# Changing a helical minibinder against a GrpB family protein

The target is a GrpB family protein from Gammaproteobacteria.

Target sequence: MENHLSNRVIEVVDYDPNWKNIFEIEKVALTQAIGNNAVKIDHIGSTSVIGLSAKPIVDILIEVSNLEGLDAADKNIAALGYTIKGENGISGRRYFQKGGNQRSHHVHAFQSSDLNLHRHKVFKAYLIAHPIIASEYGSLKSEAVSKSDNDINVYMTLKTSFINKHEKLALEWFDN

Starting binder: SRKYEEVYPRYDELHEQAAKLLKEIVAILARHVSDPAERQRIIAEFQEIIRRIMAEALKELLQEAKS

The predicted pose of the binder on its target:
Amino acid sequence: MENHLSNRVIEVVDYDPNWKNIFEIEKVALTQAIGNNAVKIDHIGSTSVIGLSAKPIVDILIEVSNLEGLDAADKNIAALGYTIKGENGISGRRYFQKGGNQRSHHVHAFQSSDLNLHRHKVFKAYLIAHPIIASEYGSLKSEAVSKSDNDINVYMTLKTSFINKHEKLALEWFDN
Amino acid sequence: SRKYEEVYPRYDELHEQAAKLLKEIVAILARHVSDPAERQRIIAEFQEIIRRIMAEALKELLQEAKS
């Protein structure tokens, strides 16, 4: 049964240690596509946390020196199979998606000193340091899939309160 | 600002080793435990232990960076 928003496949699976290898392969390709403008490329999100159930989508964080230079590399990034999404709701972000309806990678890029770089890294550290909270997040994601009827917007809405709460707590924890 | 720029490379090395260990555990269980449900339960127990260890390692690295 198709949902009215997309044909995207939504699933949550047990942690796969091969996600690290998938990230490392893509890091090499993205480094070549972006060049020296890519200051740092990090594995983030749920697939970067050992033992956390997740959609099998590798989230990648890229710090760049210059956003305009990154935009000039759009053709190189597209050649890797990415769809270019621009800011996609977060000011100062460049967002890229790979895999179409069977999403495999998300790229989030920000210029150096953008606070979103800190936010993503701190949330990862927080989930690593708080295994019980990470387990709750995994359980919530499984519940959200069950209730979403394959509608990605419903899935994201069901997770929003948890993410907002814990991102705030993560920043407080890390800064103190 | 943040010292996680010093911490994360050290943590990433530990994470890589832990992920490799988990792959070996999965391979061993596939050879010795025929029931897929039992394998998954045992894998989950190892993941819980590894998460606890990695949580303590990250906390220690962060504390070192603050001192």
């Amino acid at each position: 049964m198709e949902n009215h928003l997309s044909n995207r496949v939504i699933e949550v699976v047990d942690y796969d240690p091969n996600w690290k290898n998938i990230f490392e392969i893509e890091k090499v390709a993205l480094t070549q596509a972006i060049g020296n403008n890519a200051v740092k490329i990090d594995h983030i999100g749920s697939t970067s946390v050992i033992g956390l159930s997740a959609k099998p989508i590798v989230d990648i964080l890229i710090e760049v020196s210059n956003l305009e230079g990154l935009d000039a590399a759009d053709k190189n990034i597209a050649a890797l199979g990415y769809t270019i999404k621009g800011e996609n709701g977060i000011s100062g972000r460049r967002y890229f998606q790979k895999g179409g309806n069977q999403r495999s990678h998300h790229v989030h890029a920000f210029q150096s000193s953008d606070l979103n770089l800190h936010r993503h890294k701190v949330f990862k550290a927080y989930l690593i340091a708080h295994p019980i909270i990470a387990s709750e997040y995994g359980s919530l994601k499984s519940e959200a899939v069950s209730k979403s009827d394959n509608d990605i917007n419903v899935y994201m809405t069901l997770k929003t309160s948890f993410i907002n709460k814990h991102e705030k707590l993560a920043l407080e924890w890390f800064d103190n | 600002s943040r010292k996680y720029e010093e911490v994360y490379p050290r943590y990433d090395e530990l994470h890589e080793q832990a992920a490799k260990l988990l792959k070996e555990i999965v391979a061993i269980l596939a050879r010795h435990v025929s029931d897929p449900a039992e394998r998954q339960r045992i894998i989950a127990e190892f993941q819980e232990i590894i998460r606890r260890i990695m949580a303590e390692a990250l906390k220690e690295l962060l504390q070192e960076a603050k001192s």

All structures and binding effects here are computed predictions, not experimental observations.

## 1. Glutamine 47 to valine

This candidate is predicted to lose affinity relative to the baseline, our starting binder. On the binder's second helix, Gln47 rests against the target's Gly51, whereas valine only grazes Gly51 and neighbouring Ile50. The shorter, branched side chain probably lacks the reach for this loop.

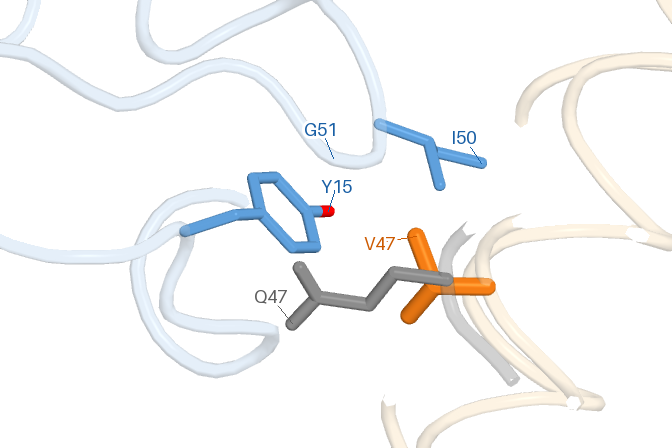
Glutamine 47 to valine beside target Tyr15, Ile50 and Gly51, with the old side chain gray, the new one orange and target residues blue. The close-ups each come from a single predicted structure, whose polar contacts are dashed; the discussion ignores those that don't recur across predictions.

## 2. Arginine 2 to histidine

Predicted affinity stays about level with the baseline. At the start of the first helix, neither side chain makes a lasting contact with the target, which may explain the indifference. Arg2 stays.

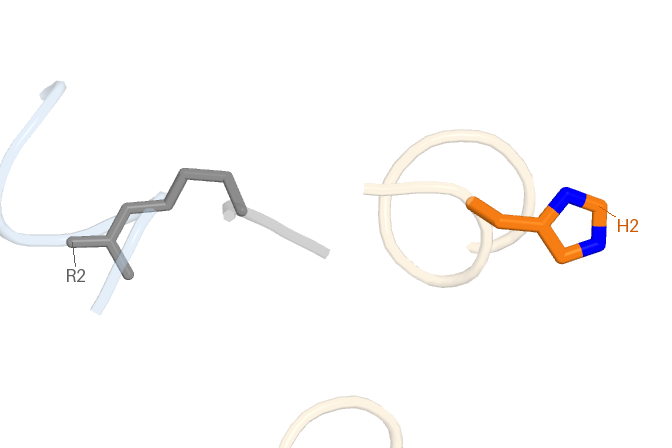
Arginine 2 to histidine, with the old binder overlaid on the new pose and no target residue near enough to draw.

## 3. Glutamine 40 to tyrosine

The modelled interface is far worse than the baseline's. Gln40, on the second helix, only brushes the target's Asp14, and the tyrosine variant has no reliable bound arrangement. So faint an original contact does not explain the drop.

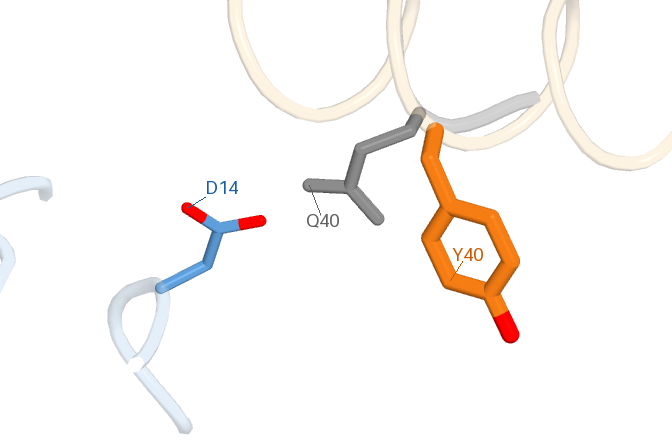
Glutamine 40 to tyrosine near target Asp14, with the variant overlaid on the earlier pose.

## 4. Alanine 18 to serine

With serine here on the first helix, binding is expected to weaken. Both side chains skim the target's Ile50, so the contacts give no clear cause. A hydroxyl may be less comfortable beside that hydrocarbon side chain, and serine also favors helices less than alanine does.

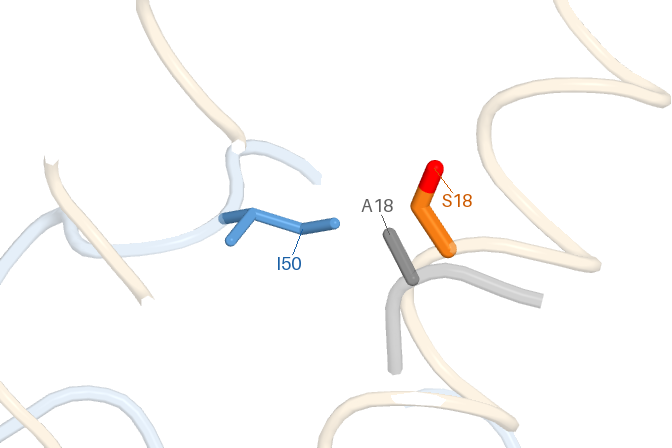
Alanine 18 to serine beside target Ile50.

## 5. Alanine 18 to aspartate

This variant is predicted to lose affinity too. Aspartate remains at the fringe of the target's Ile50. Elsewhere, binder Asp12 gains a salt bridge to target Lys124, but binder Lys59 lets go of target Ala129. As with serine, a polar, weaker helix former seems a poor substitute for alanine.

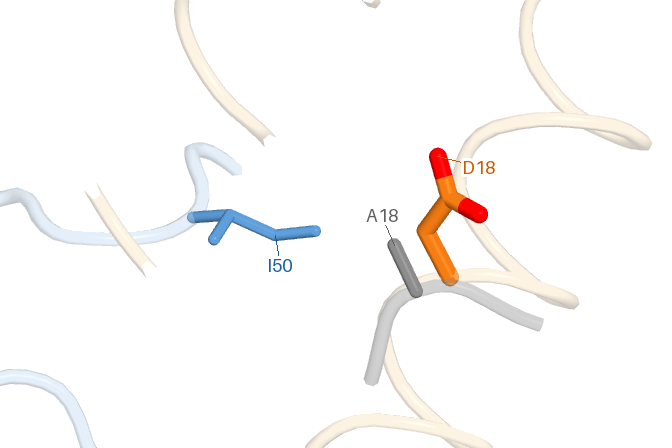
Aspartate replacing alanine 18 near target Ile50.

## 6. Glutamate 5 to phenylalanine

Computed affinity falls below the baseline's. Glu5, early in the first helix, forms a salt bridge with the target's Lys121, while phenylalanine finds no stable partner. Other contacts reshuffle, but giving up a charge pair for an unused ring is a plausible cost.

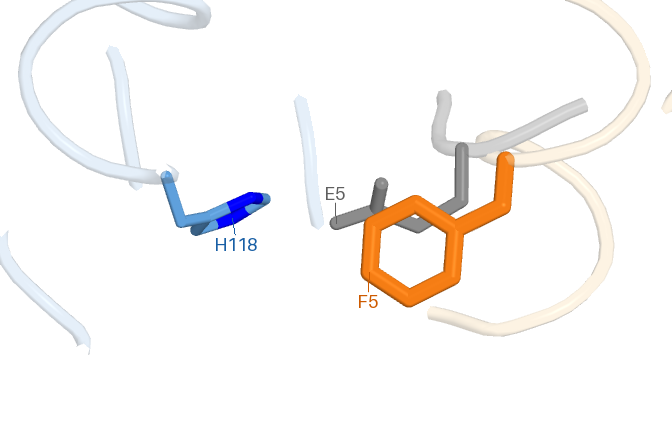
Glutamate 5 to phenylalanine near target His118, with the old binder overlaid on the new pose.

## 7. Tyrosine 4 to glutamine

The predicted interface improves on the baseline's. Tyr4 hydrogen-bonds to the target's His118 and lies against Lys121 and Phe174. Glutamine keeps the Phe174 contact and bonds to the backbone of target Asp175.

Binder Tyr8 takes over the His118 bond, while binder Tyr11 gains a bond to the Lys121 backbone and contact with target Ala125. The slimmer amide may let this end of the helix settle better. This candidate becomes the baseline.

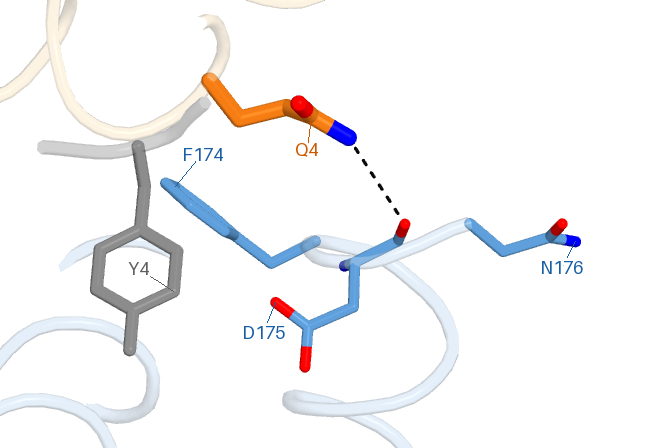
Tyrosine 4 to glutamine beside target Phe174, Asp175 and Asn176, with the old binder overlaid on the new pose.

## 8. Glutamine 47 to leucine and isoleucine 50 to histidine

If both changes go in, binding is predicted to weaken sharply. In the baseline, binder Gln47 meets target Gly51, and binder Ile50 meets the target's own Ile50. The variant cannot be placed with confidence. Disrupting that hydrophobic pairing could matter, but the two changes cannot be separated.

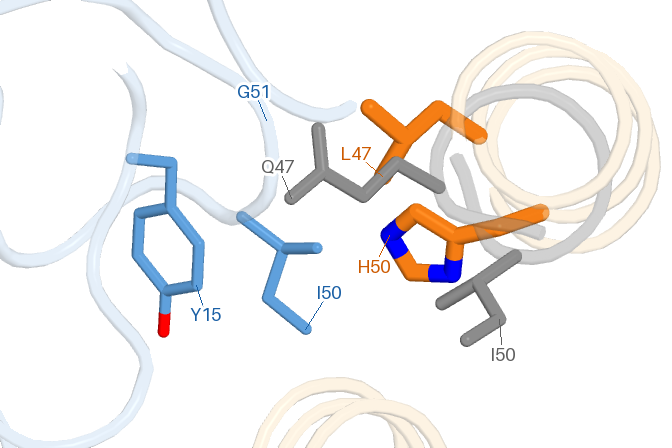
Glutamine 47 to leucine and isoleucine 50 to histidine, with target Tyr15, Ile50 and Gly51.

## 9. Tyrosine 8 to phenylalanine

This candidate is expected to gain affinity. Removing the hydroxyl costs the hydrogen bond to the target's His118, but the ring keeps its contacts with Lys121 and Phe174 and adds Val122. Binder Glu5 now also nestles against His118. The pocket apparently values a nonpolar ring more than that bond, and Phe8 joins Gln4 in the baseline.

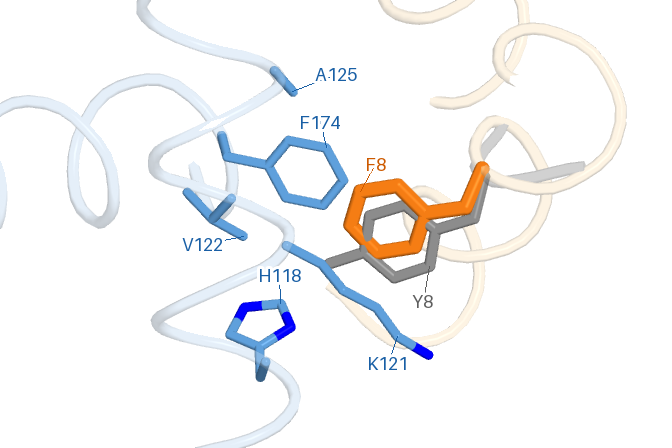
Tyrosine 8 to phenylalanine among target His118, Lys121, Val122, Ala125 and Phe174.

## 10. Tyrosine 11 to glutamine

Predicted affinity drops steeply. Tyr11, on the first helix, leans on the target's Ile128. Glutamine instead touches Ala125 and bonds to the Lys121 backbone. The binder shifts, losing Gln4's hold on target Phe174 and Asp175 and Glu5's bond to target His118. The large ring may help keep the helix in position.

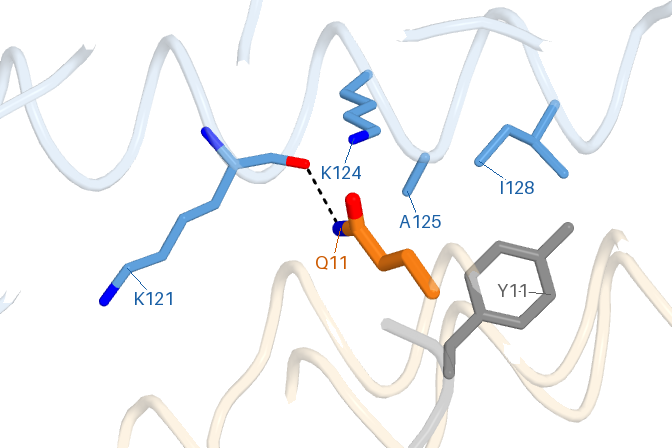
Tyrosine 11 to glutamine with target Lys121, Lys124, Ala125 and Ile128.

## 11. Alanine 18 to arginine and lysine 59 to alanine

The computed interface is much poorer than the baseline's. Arg18, like alanine, scarcely reaches the target's Ile50. On the second helix, Lys59 lies against target Ala129 and bonds to its backbone, and alanine does neither. That is the more visible loss, but other replacements at position 18 also fare worse, so either change could contribute.

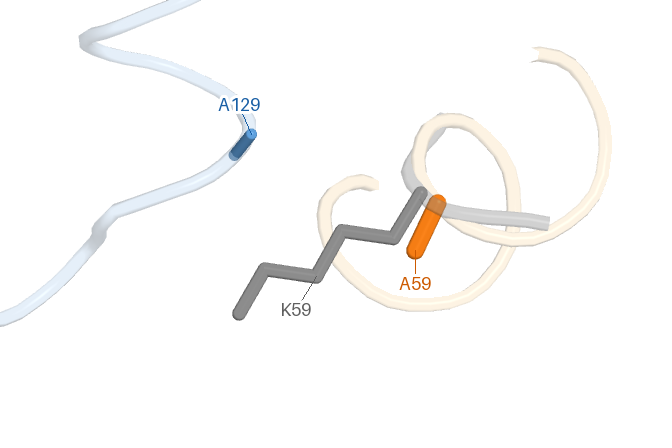
Lysine 59 to alanine beside target Ala129.

## 12. Lysine 59 to tyrosine

With tyrosine here, modelled binding weakens greatly. The ring replaces neither of lysine's interactions with the target's Ala129, and binder Gln4, Val7 and Lys66 lose contacts near the target's C-terminus. Lysine's flexible chain and terminal amine seem well suited to reaching a backbone carbonyl, something neither alanine nor tyrosine manages here.

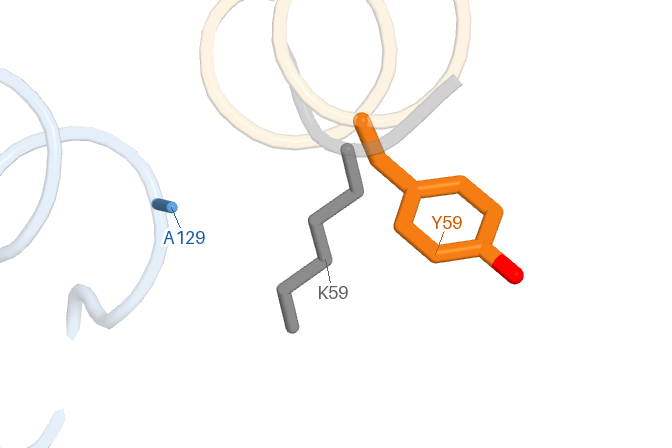
Tyrosine replacing lysine 59 near target Ala129.

## 13. Valine 7 to alanine and tyrosine 11 to arginine

This variant is predicted to lose much of its affinity. In the baseline, Val7 contacts the target's Phe174 and Tyr11 its Ile128. With one shortened and the other charged, no dependable complex emerges. Stripping nonpolar surface from the first helix is a likely cause, though neither change can be singled out.

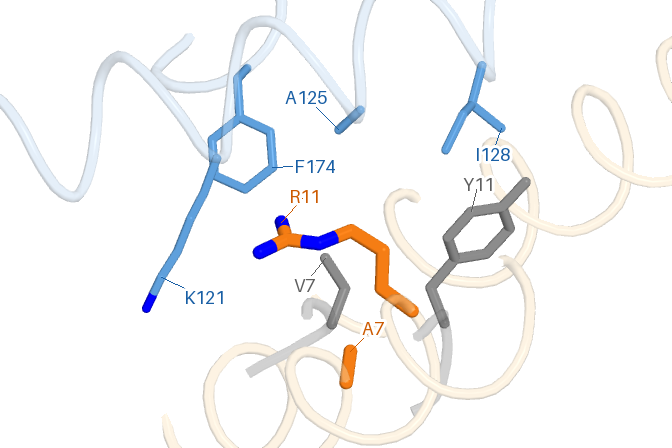
Valine 7 to alanine and tyrosine 11 to arginine, overlaid on the earlier pose with target Lys121, Ala125, Ile128 and Phe174.

## 14. Glutamate 16 to tyrosine

Expected affinity falls far below the baseline's. Glu16, midway along the first helix, sits against the target's Lys20 and near the like-charged Glu24. Tyrosine keeps the Lys20 contact and removes the apparent repulsion, so the local contacts do not readily explain the result. An acid beside Lys20 may be worth more than it costs. Farther off, binder Gln4 loses its bond to target Asp175.

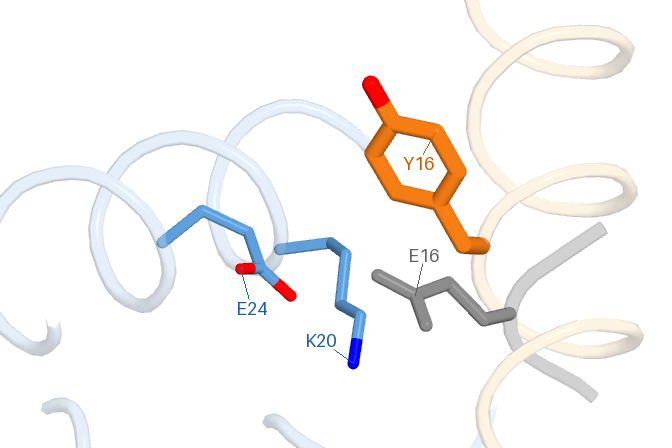
Glutamate 16 to tyrosine near target Lys20 and Glu24.

## 15. Methionine 54 to tryptophan

The predicted interface is worse than the baseline's. Met54, on the second helix, lightly touches the target's Ile128, while tryptophan makes no consistent target contact. Binder Asp12 also loses its salt bridge to target Lys124. A flexible side chain may fit here more easily than a broad, rigid ring.

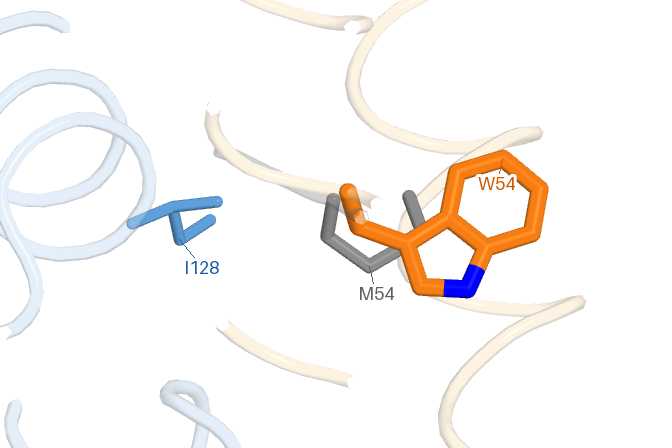
Methionine 54 to tryptophan beside target Ile128.

## 16. Glutamine 4 to tryptophan

If tryptophan takes this position, binding is expected to weaken substantially. It lies against the target's Lys121, abandoning glutamine's contacts with Phe174 and the Asp175 backbone. Binder Glu5 loses target His118, and binder Val7 loses Phe174. Together with the earlier tyrosine, this suggests that bulky aromatics suit the site less well than a slender amide.

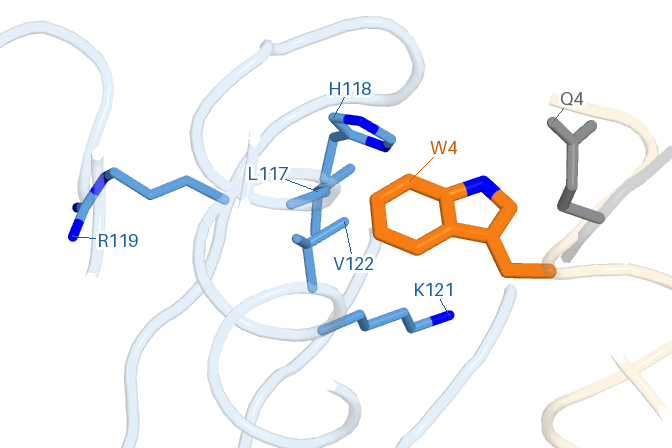
Glutamine 4 to tryptophan near target Leu117, His118, Arg119, Lys121 and Val122, with the old binder overlaid on the new pose.

## 17. Lysine 23 to glutamine and leucine 58 to serine

This candidate is predicted to gain affinity. On the first helix, Lys23 simply rests on the target's Pro17, whereas glutamine hydrogen-bonds to the Pro17 backbone and to Asn21. On the second, Leu58 covers target Ala125, Ile128 and Ala129, and serine keeps only Ala129.

Binder Asp12 switches its salt bridge from target Lys124 to Lys40, and binder Tyr11 loses target Ile128. The new hydrogen bonds may outweigh the lost packing, or the smaller serine may let the helices reseat. Neither change is tested alone, and both are kept.

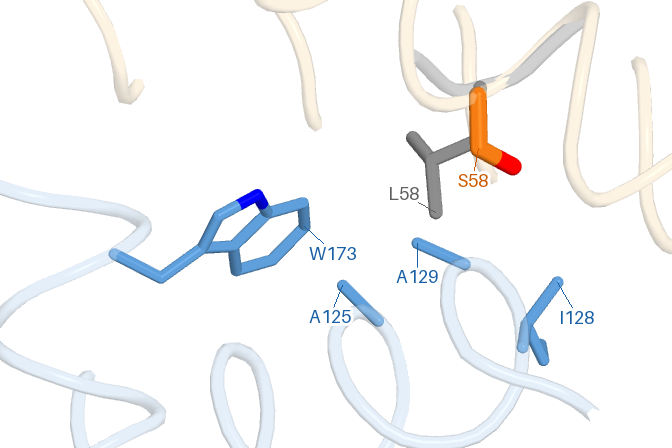
Leucine 58 to serine with target Ala125, Ile128, Ala129 and Trp173.

## What the target wants from a binder

Candidate 17 is the best design overall, carrying Gln4, Phe8, Gln23 and Ser58. Its modelled interface is confident, and its predicted binding is far better than the starting binder's.

Final binder: SRKQEEVFPRYDELHEQAAKLLQEIVAILARHVSDPAERQRIIAEFQEIIRRIMAEASKELLQEAKS

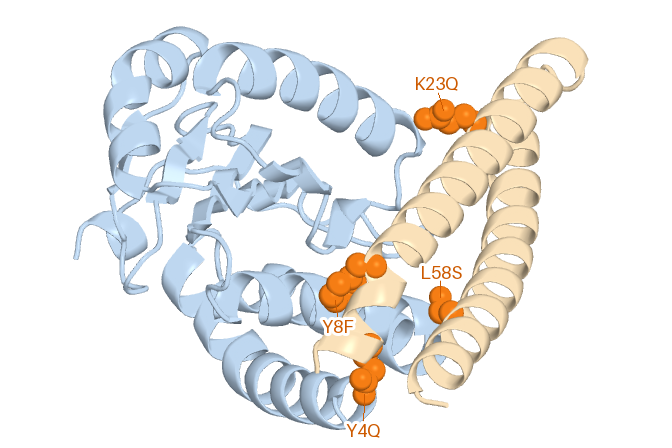
The final complex, with the target pale blue, the binder pale orange and side chains that differ from the start as orange spheres.

On the first helix, the predictions favor a slender amide at binder position 4, bonding to the backbone of target Phe174 and Asp175, and a nonpolar ring at 8, against target Lys121 and Phe174. They also favor tyrosine at 11, now beside target Ala125, alanine at 18, and glutamates at 5 and 16, which end up paired with target His118 and Lys20. Gln23 and Ser58 are supported only as a pair.

On the second helix, they favor lysine at 59 for the target's Ala129 backbone, flexible methionine at 54 against target Ile128, and leaving Gln47 and Ile50 in place. Binder Leu22, Arg51, Leu62 and Lys66 also carry the modelled interface, though no candidate varies them.

The main thing to avoid is a new bulky ring: aromatics introduced at 4, 5, 16, 40, 54 and 59 all weaken predicted binding. The predictions also discourage polar replacements at 18 and giving up the ring at 11.